# A helical minibinder on a mixed oily and charged surface

The target is a DUF1652 domain-containing protein from *Pseudomonas*, and the binder is a 94-residue helical minibinder. The chemical problem is that this site is neither purely greasy nor purely polar. Small and medium hydrophobic side chains lie among acids, a histidine, serines and an arginine, so a binder has to bury oil against oil while giving each charged or polar group a suitable neighbor.

Target sequence: MMSVLEQRHIVECAFLPLACSCHIDGHESVTIQIRDPVTSQVYLNVTGISRVELSTSRQISQLVAQLRQDLRTLNSGSDRKEA

Starting binder sequence: QQEQQEFLEDMLDIMLETYREFEEIGLKPEKLYKITQKMFQIVIENDEQQEQQQEQQIEQQMEQQGYSEAERRIIRRQFRQLLRLRRLRRRLRR

Co-folded model of the target and the binder:
Amino acid sequence: MMSVLEQRHIVECAFLPLACSCHIDGHESVTIQIRDPVTSQVYLNVTGISRVELSTSRQISQLVAQLRQDLRTLNSGSDRKEA
Amino acid sequence: QQEQQEFLEDMLDIMLETYREFEEIGLKPEKLYKITQKMFQIVIENDEQQEQQQEQQIEQQMEQQGYSEAERRIIRRQFRQLLRLRRLRRRLRR
Repeated sequence: MMSVLEQRHIVECAFLPLACSCHIDGHESVTIQIRDPVTSQVYLNVTGISRVELSTSRQISQLVAQLRQDLRTLNSGSDRKEA
Repeated sequence: QQEQQEFLEDMLDIMLETYREFEEIGLKPEKLYKITQKMFQIVIENDEQQEQQQEQQIEQQMEQQGYSEAERRIIRRQFRQLLRLRRLRRRLRR
């Protein structure tokens, strides 16, 4: 398994160009905060992620894709497009 | 989408390989943080045009950070793998 530092660095790089802070507790819990890279506005703060579930490049890429999709729906979820 | 996820997965595999090669020569992951972010930034923010200029940006970053020749060889090889991955992704799309 990746070291805690490697895992944190890889996760943070995987979210580029978004700013990401990845915090990993010694008890295997991961918190990921996603921010605007210019304004630092927090877009998402996801807690309770199991460190084991971020052990491979596939698992990390799947999470990134999911969270990027969540950001797209969040930004347009209150849009008056269909109302 | 799925294609962007697969591209990211392959880039992360290259990054993991880079960390393992640095570990083999006794370097700490913190030394890799800035250069790997720069490599990803360059690959993500640019298309495959002017890859020579993109390689020059990595050379400048390595010079600023003061990597040894052994470290620079690893970084160059891995960055070229990222560039090749980007080229292959475009061919596979259509």

Most of the target surface is helical. L5, I10, A14, I60, V64 and A65 supply hydrophobic contact area, E6, E12 and R58 supply charge, and H9, S57, S61 and Q62 supply polarity. M2, S3, L16 and P17 come from loops.

The binder met this surface with its first two helices. On helix 1, L8, L12, M15 and L16 covered the oily patches, E9 paired with the target's R58, and Y19 reached E6 and H9. On helix 2, Y33, Q37, F40 and I44 ran from H9 toward L16.

No one has tested these proteins at the bench: the structures are models, and every judgment about binding was computed from them.

## 1. Y33R

The first candidate replaced a tyrosine on helix 2 with arginine. In the starting design, the binder's Y33 lay against the target's H9 and hydrogen-bonded to E12.

Predicted affinity was essentially unchanged, so the starting design remained the running best. R33 kept the contact with H9 and formed a salt bridge with E12, but it also sat near the target's R8, another positive charge. The gain at E12 and the repulsion at R8 may have roughly cancelled.

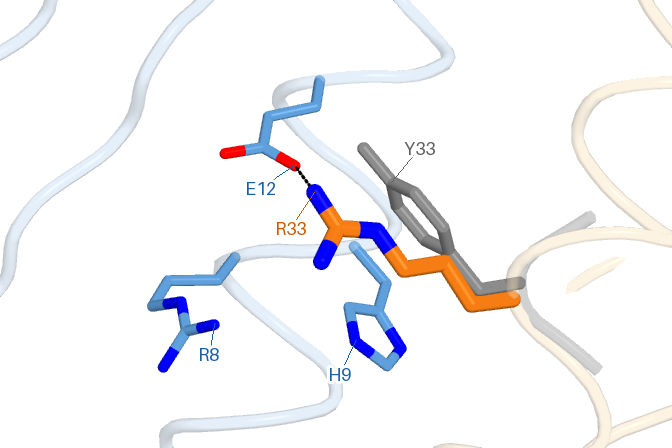
Close-up of Y33R, with the old side chain in gray, the new one in orange and the target's R8, H9 and E12 in blue. Throughout, dashed lines are the polar contacts of just the one model drawn; a bond that most other predictions lack is treated as absent in the text.

## 2. L8F and M15L

This candidate carried two substitutions on helix 1. The binder's L8 touched A14, S61 and V64 on the target, while M15 covered I10 and C13.

Computed binding went down by a large margin, and the running best stood. L15 held the same two contacts as the methionine. F8, however, made only marginal contact with A14, S61 and R68 and no longer reached V64. The bulkier ring may have fitted this spot poorly, though the pair alone cannot assign the loss to either change.

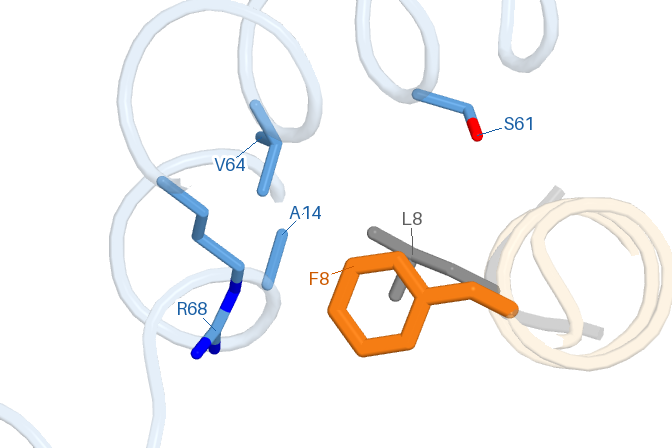
Close-up of L8F, with the target's A14, S61, V64 and R68.

## 3. Q5F and E9L

Here two polar residues near the start of helix 1 became hydrophobic. The binder's Q5 rested on S61, Q62 and A65. E9 touched S57 and R58 and formed a salt bridge with R58.

The candidate came out far behind in the prediction and was set aside. The binder was now modeled in a different pose, with F5 against Y43 and N75 and L9 against L71 and R72. Leucine cannot replace the charge that E9 offered R58, which may have helped to release the original pose. The share owed to Q5F remains unknown.

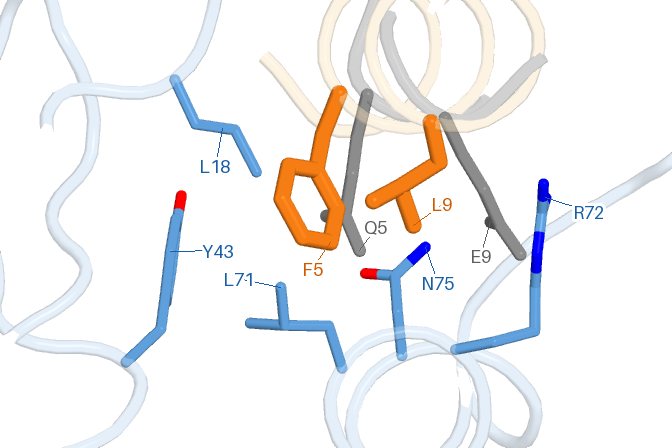
Close-up of Q5F and E9L, with the old binder laid onto the new pose and the target's L18, Y43, L71, R72 and N75.

## 4. L8F

This candidate made the leucine-to-phenylalanine change by itself on the starting design. As before, the residue being replaced sat over the target's A14, S61 and V64.

Predicted affinity fell steeply, and the starting design was kept again. The model did not settle on a trustworthy arrangement, so there are no new contacts to interpret. With nothing else altered, the drop belongs to this substitution, and the likeliest reason is the larger size of the aromatic ring.

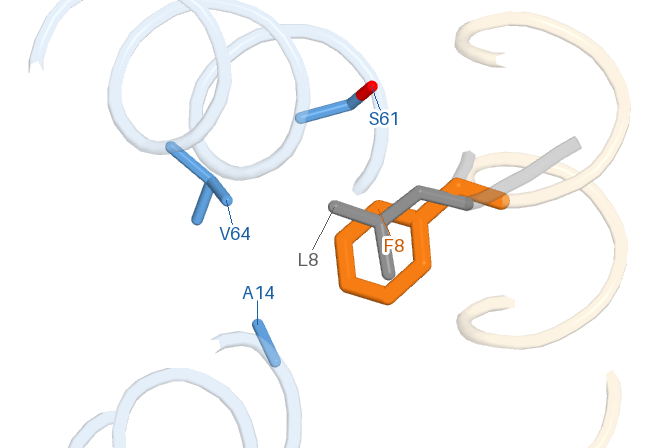
Close-up of L8F, with the target's A14, S61 and V64.

## 5. Q37R and Q41R

Two glutamines on helix 2 became arginines. The binder's Q37 lay against C13 and L16 of the target, and Q41 only grazed L16.

This pair came out ahead in the prediction and became the running best, so both arginines were carried forward. The listed contacts hardly explain the gain: R37 still covered C13 and L16, R41 still grazed L16, and Y33 even lost its hydrogen bond to E12. One possibility is that added positive charge suits a region containing the acidic E12. The two changes were not separated, so neither can claim the credit.

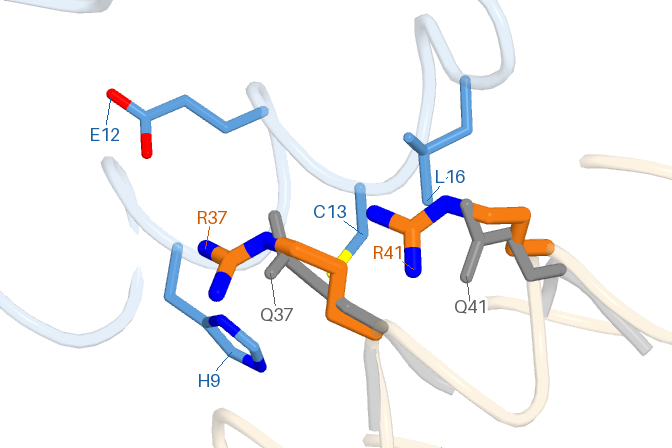
Close-up of Q37R and Q41R, with the target's H9, E12, C13 and L16.

## 6. L8F and Y33R

Built on the two-arginine design, this candidate changed one residue on each interface helix. L8 still contacted A14, S61 and V64, and Y33 now touched L5 and H9.

Computed binding dropped sharply, leaving the running best in place. F8 kept only A14. R33 held H9 and gained a salt bridge with E12, but again lay near R8. Elsewhere, E9 and L12 lost their contacts with S57, L16 picked one up, and the binder's R20 lost its salt bridge with E6. The poor fit of the larger ring is a plausible contributor, but the pair does not divide the blame.

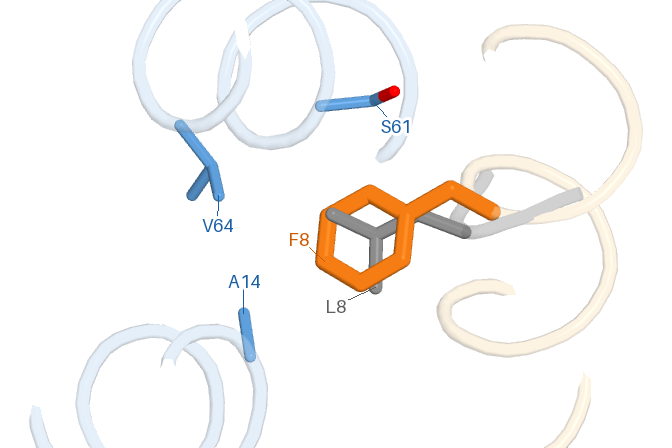
Close-up of L8F, with the target's A14, S61 and V64.

## 7. Q5L

This single substitution exchanged a polar side chain for a hydrophobic one of similar size. The binder's Q5 lay near the beginning of helix 1, against the target's S61, Q62 and A65.

The prediction showed no real difference, and the running best did not change. L5 kept S61 and Q62 but gave up A65. This position seems to tolerate either polarity, perhaps because its neighbors are themselves a mixture of polar and nonpolar residues.

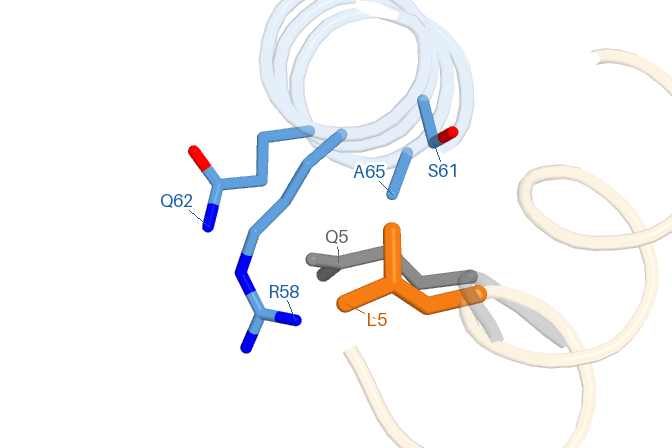
Close-up of Q5L, with the target's R58, S61, Q62 and A65.

## 8. Q5M and L12A

Position 5 changed again, now to methionine, together with a leucine-to-alanine cut in the middle of helix 1. Q5 contacted S61, Q62 and A65, while L12 covered I10, A14, S57 and I60.

The candidate fell behind in the prediction and was not adopted. M5 kept all three of its predecessor's contacts, and its backbone hydrogen-bonded to S61. A12 retained only S57. P29 gained contact with L5, and Y33 a hydrogen bond to E12. The probable weak point is the short alanine, which cannot cover the hydrophobic area that leucine did, although L12A was not tried alone.

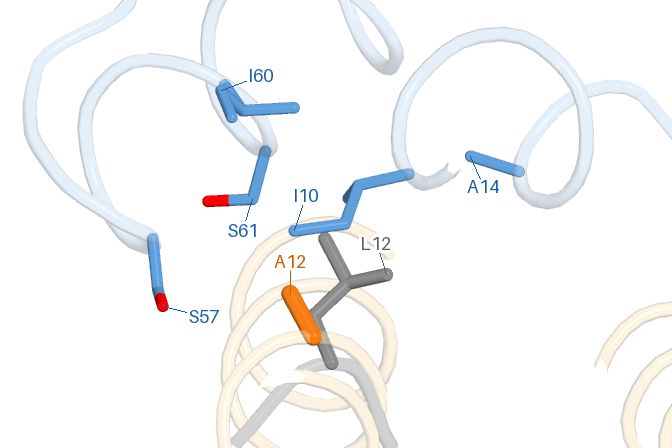
Close-up of L12A, with the target's I10, A14, S57, I60 and S61.

## 9. Y19F

This substitution removed a single hydroxyl group from a helix 1 side chain. The binder's Y19 lay against the target's E6 and H9 and hydrogen-bonded to H9.

Predicted affinity rose, and F19 joined R37 and R41 in the new running best. The phenylalanine gave up the hydrogen bond, kept its contacts with E6 and H9, and added I10. A plain aromatic ring may suit this spot because it sits comfortably beside the hydrophobic isoleucine, enough to offset the lost polar interaction.

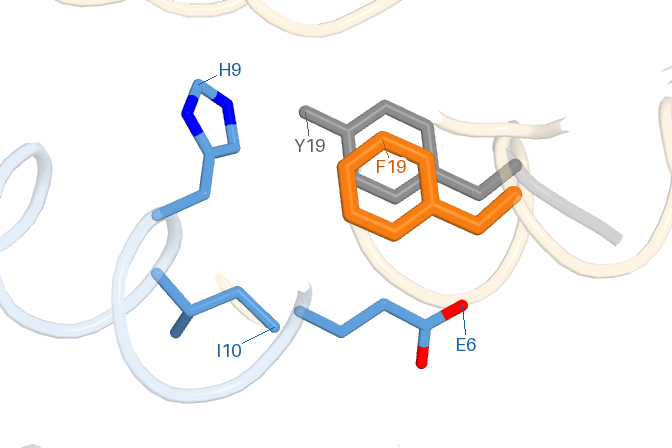
Close-up of Y19F, with the target's E6, H9 and I10.

## 10. Y33R and R89M

Arginine returned to position 33, accompanied by a change on helix 4. In the running best, Y33 touched L5, E6 and H9; its side chain hydrogen-bonded to the backbone of E6, and its own backbone hydrogen-bonded to H9. R89 had no lasting contact with the target.

Computed binding went down a long way, and the running best was retained. R33 kept H9 and formed a salt bridge with E12, but the contacts with L5 and E6 and both hydrogen bonds were gone. M89 stayed clear of the target, as R89 had. Arginine may be a poor substitute for the aromatic, uncharged tyrosine here, but any effect of R89M is mixed in.

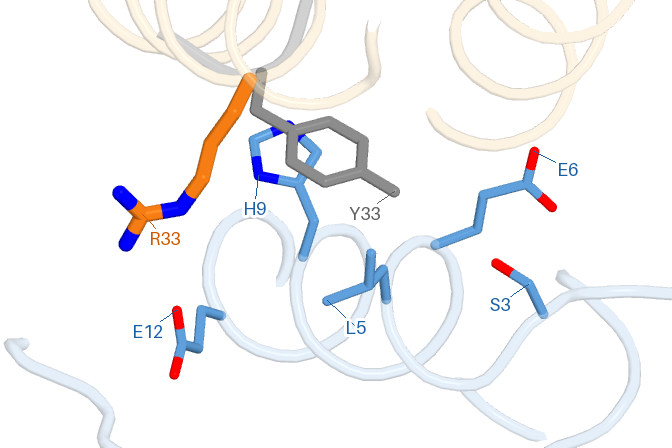
Close-up of Y33R, with the target's S3, L5, E6, H9 and E12.

## 11. L8F and E48G

This candidate paired the helix 1 phenylalanine with a glycine in a binder loop. L8 contacted A14, S61 and V64, whereas E48 had no stable contact with the target.

It landed far behind in the prediction, so nothing was carried forward. F8 made only slight contact with A14, S61 and R68. L12 lost A14, and Y33 exchanged its backbone hydrogen bond to H9 for a side-chain one to the backbone of L5. The oversized ring again offers a reasonable explanation, while the contribution of G48, still away from the target, cannot be judged.

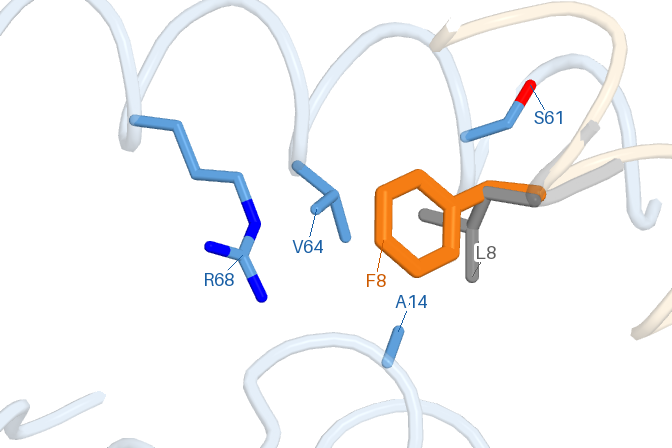
Close-up of L8F, with the target's A14, S61, V64 and R68.

## 12. L8F

The same phenylalanine was now placed alone on the running best, with R37, R41 and F19 present. L8 again covered A14, S61 and V64.

Predicted affinity fell clearly, and the design was not adopted. F8 had only faint contact with A14 and R68, L12 lost A14, and I44 on helix 2 lost L16. Losses beyond position 8 suggest that accommodating the larger side chain disturbed its surroundings.

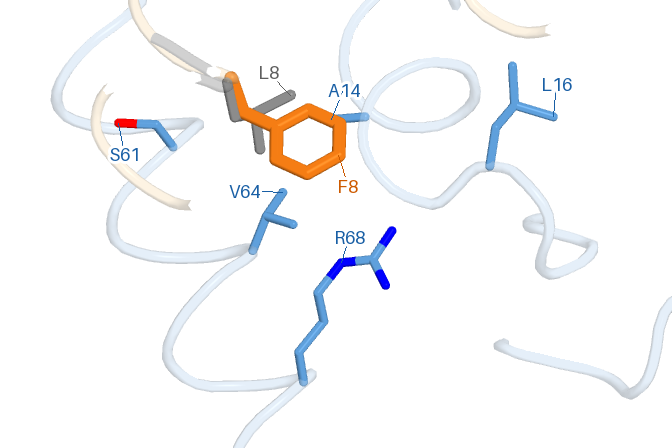
Close-up of L8F, with the target's A14, L16, S61, V64 and R68.

## 13. Y33R and E45A

Both substitutions were on helix 2. Y33 touched L5, E6 and H9, with a side-chain hydrogen bond to the backbone of E6 and a backbone one to H9. E45 made slight contact with P17.

The candidate came out behind in the prediction, and the running best held. R33 contacted H9 and formed a salt bridge with E12, while A45 no longer met the target. With R37 already nearby, a second positive charge may have added little in return for the tyrosine's lost contacts. E45A also leaves some doubt.

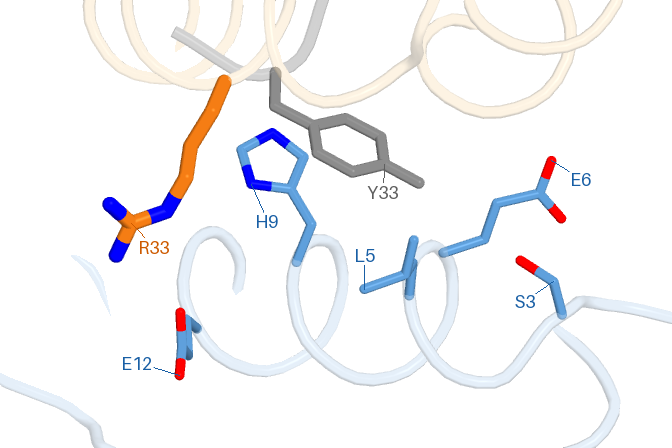
Close-up of Y33R, with the target's S3, L5, E6, H9 and E12.

## 14. L32A

This candidate shortened a helix 2 leucine that made no steady contact with the target. Its neighbor Y33, however, was firmly engaged there.

Computed binding declined, and L32 stayed. A32 did not touch the target either, yet Y33 lost its hydrogen bonds to the backbone of E6 and to H9, and T36 lost one to H9. The smaller side chain may have supported the helix less well, an indirect effect that the contacts suggest but do not prove.

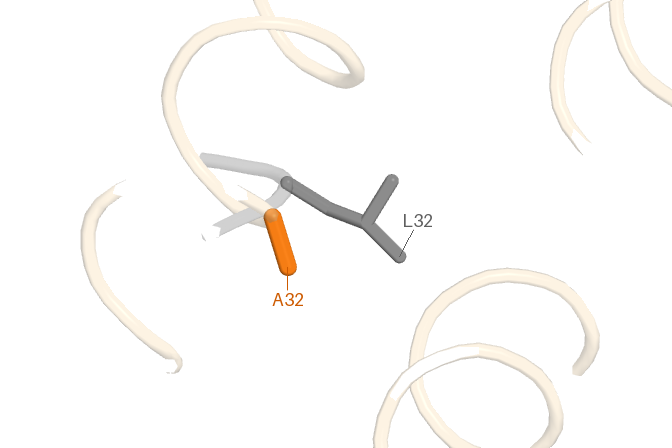
Close-up of L32A, where no target residue is close enough to be drawn.

## 15. E9R and M15Q

Helix 1 received a charge reversal and a change from hydrophobic to polar. E9 touched S57 and R58, with a salt bridge to R58, and M15 covered I10 and C13.

Predicted affinity dropped heavily, and neither change was kept. R9 still lay against S57 and R58 and added S61, but the salt bridge was gone. Q15 kept I10 and lost C13. On helix 2, P29 gained E6, while Y33 lost E6 and its backbone hydrogen bond to H9, and T36 lost its own bond to H9. Placing arginine against the target's R58 probably introduced repulsion, though M15Q may share responsibility.

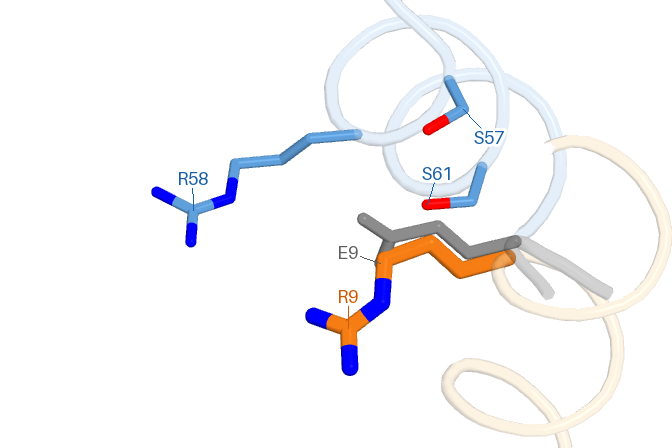
Close-up of E9R, with the target's S57, R58 and S61.

## 16. L8F and M11A

This candidate combined a larger side chain at position 8 with a smaller one at position 11, both on helix 1. L8 contacted A14, S61 and V64; M11 had no steady target contact.

The prediction put it far behind the running best, which was kept. F8 held A14 and V64 but lost S61, and A11 remained out of contact. E9 lost S57 and its salt bridge with R58, and L12 lost A14. Phenylalanine's bulk may again have been costly, with the effect of M11A unresolved.

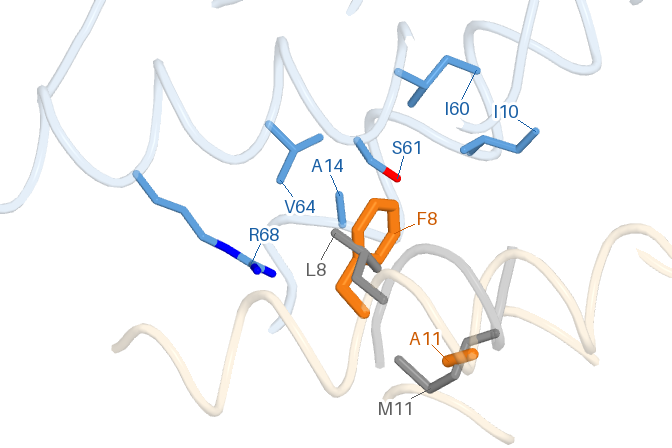
Close-up of L8F and M11A, with the target's I10, A14, I60, S61, V64 and R68.

## The overall best

The best design was the one reached with Y19F, carrying Q37R, Q41R and Y19F together. Its predicted affinity was far above that of the starting design, and its interface was modeled with confidence. In that model, R37 touched H9 and C13 and formed a salt bridge with E12, while R41 lay against L16.

Final binder sequence: QQEQQEFLEDMLDIMLETFREFEEIGLKPEKLYKITRKMFRIVIENDEQQEQQQEQQIEQQMEQQGYSEAERRIIRRQFRQLLRLRRLRRRLRR

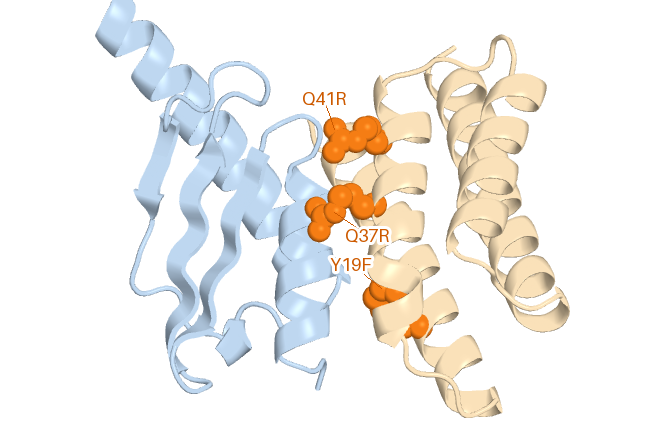
The whole final complex, with the target in pale blue, the binder in pale orange and the side chains that differ from the start as orange spheres.

## What this target wants from a binder

The predictions favor a helix 1 that presents medium-sized hydrophobic side chains to I10, A14, I60 and V64. Leucine at position 8 has the clearest support: phenylalanine lowered predicted affinity in every candidate that carried it, including both in which it was the only change. Leucine at 12 and methionine at 15 also appear useful, but their replacements came only in pairs. M15L preserved the contacts, whereas L12A and M15Q lost some.

Position 9 appears to call for an acid facing the target's R58. Both replacements did badly, though never alone. At position 19, an aromatic ring without a hydroxyl was favored beside E6, H9 and I10. Position 5 is more forgiving, since glutamine and leucine were predicted to perform alike.

On helix 2, arginines at 37 and 41 were favored as a pair, with R37 placed to meet E12. Tyrosine at 33 is the safer choice once they are present. Arginine there was neutral on the starting design, and its later setbacks always involved a second substitution. L32 deserves to be kept even though it does not touch the target.

What the predictions advise against is extra bulk at position 8, positive charge facing R58, and trimming leucines merely because they seem remote from the interface.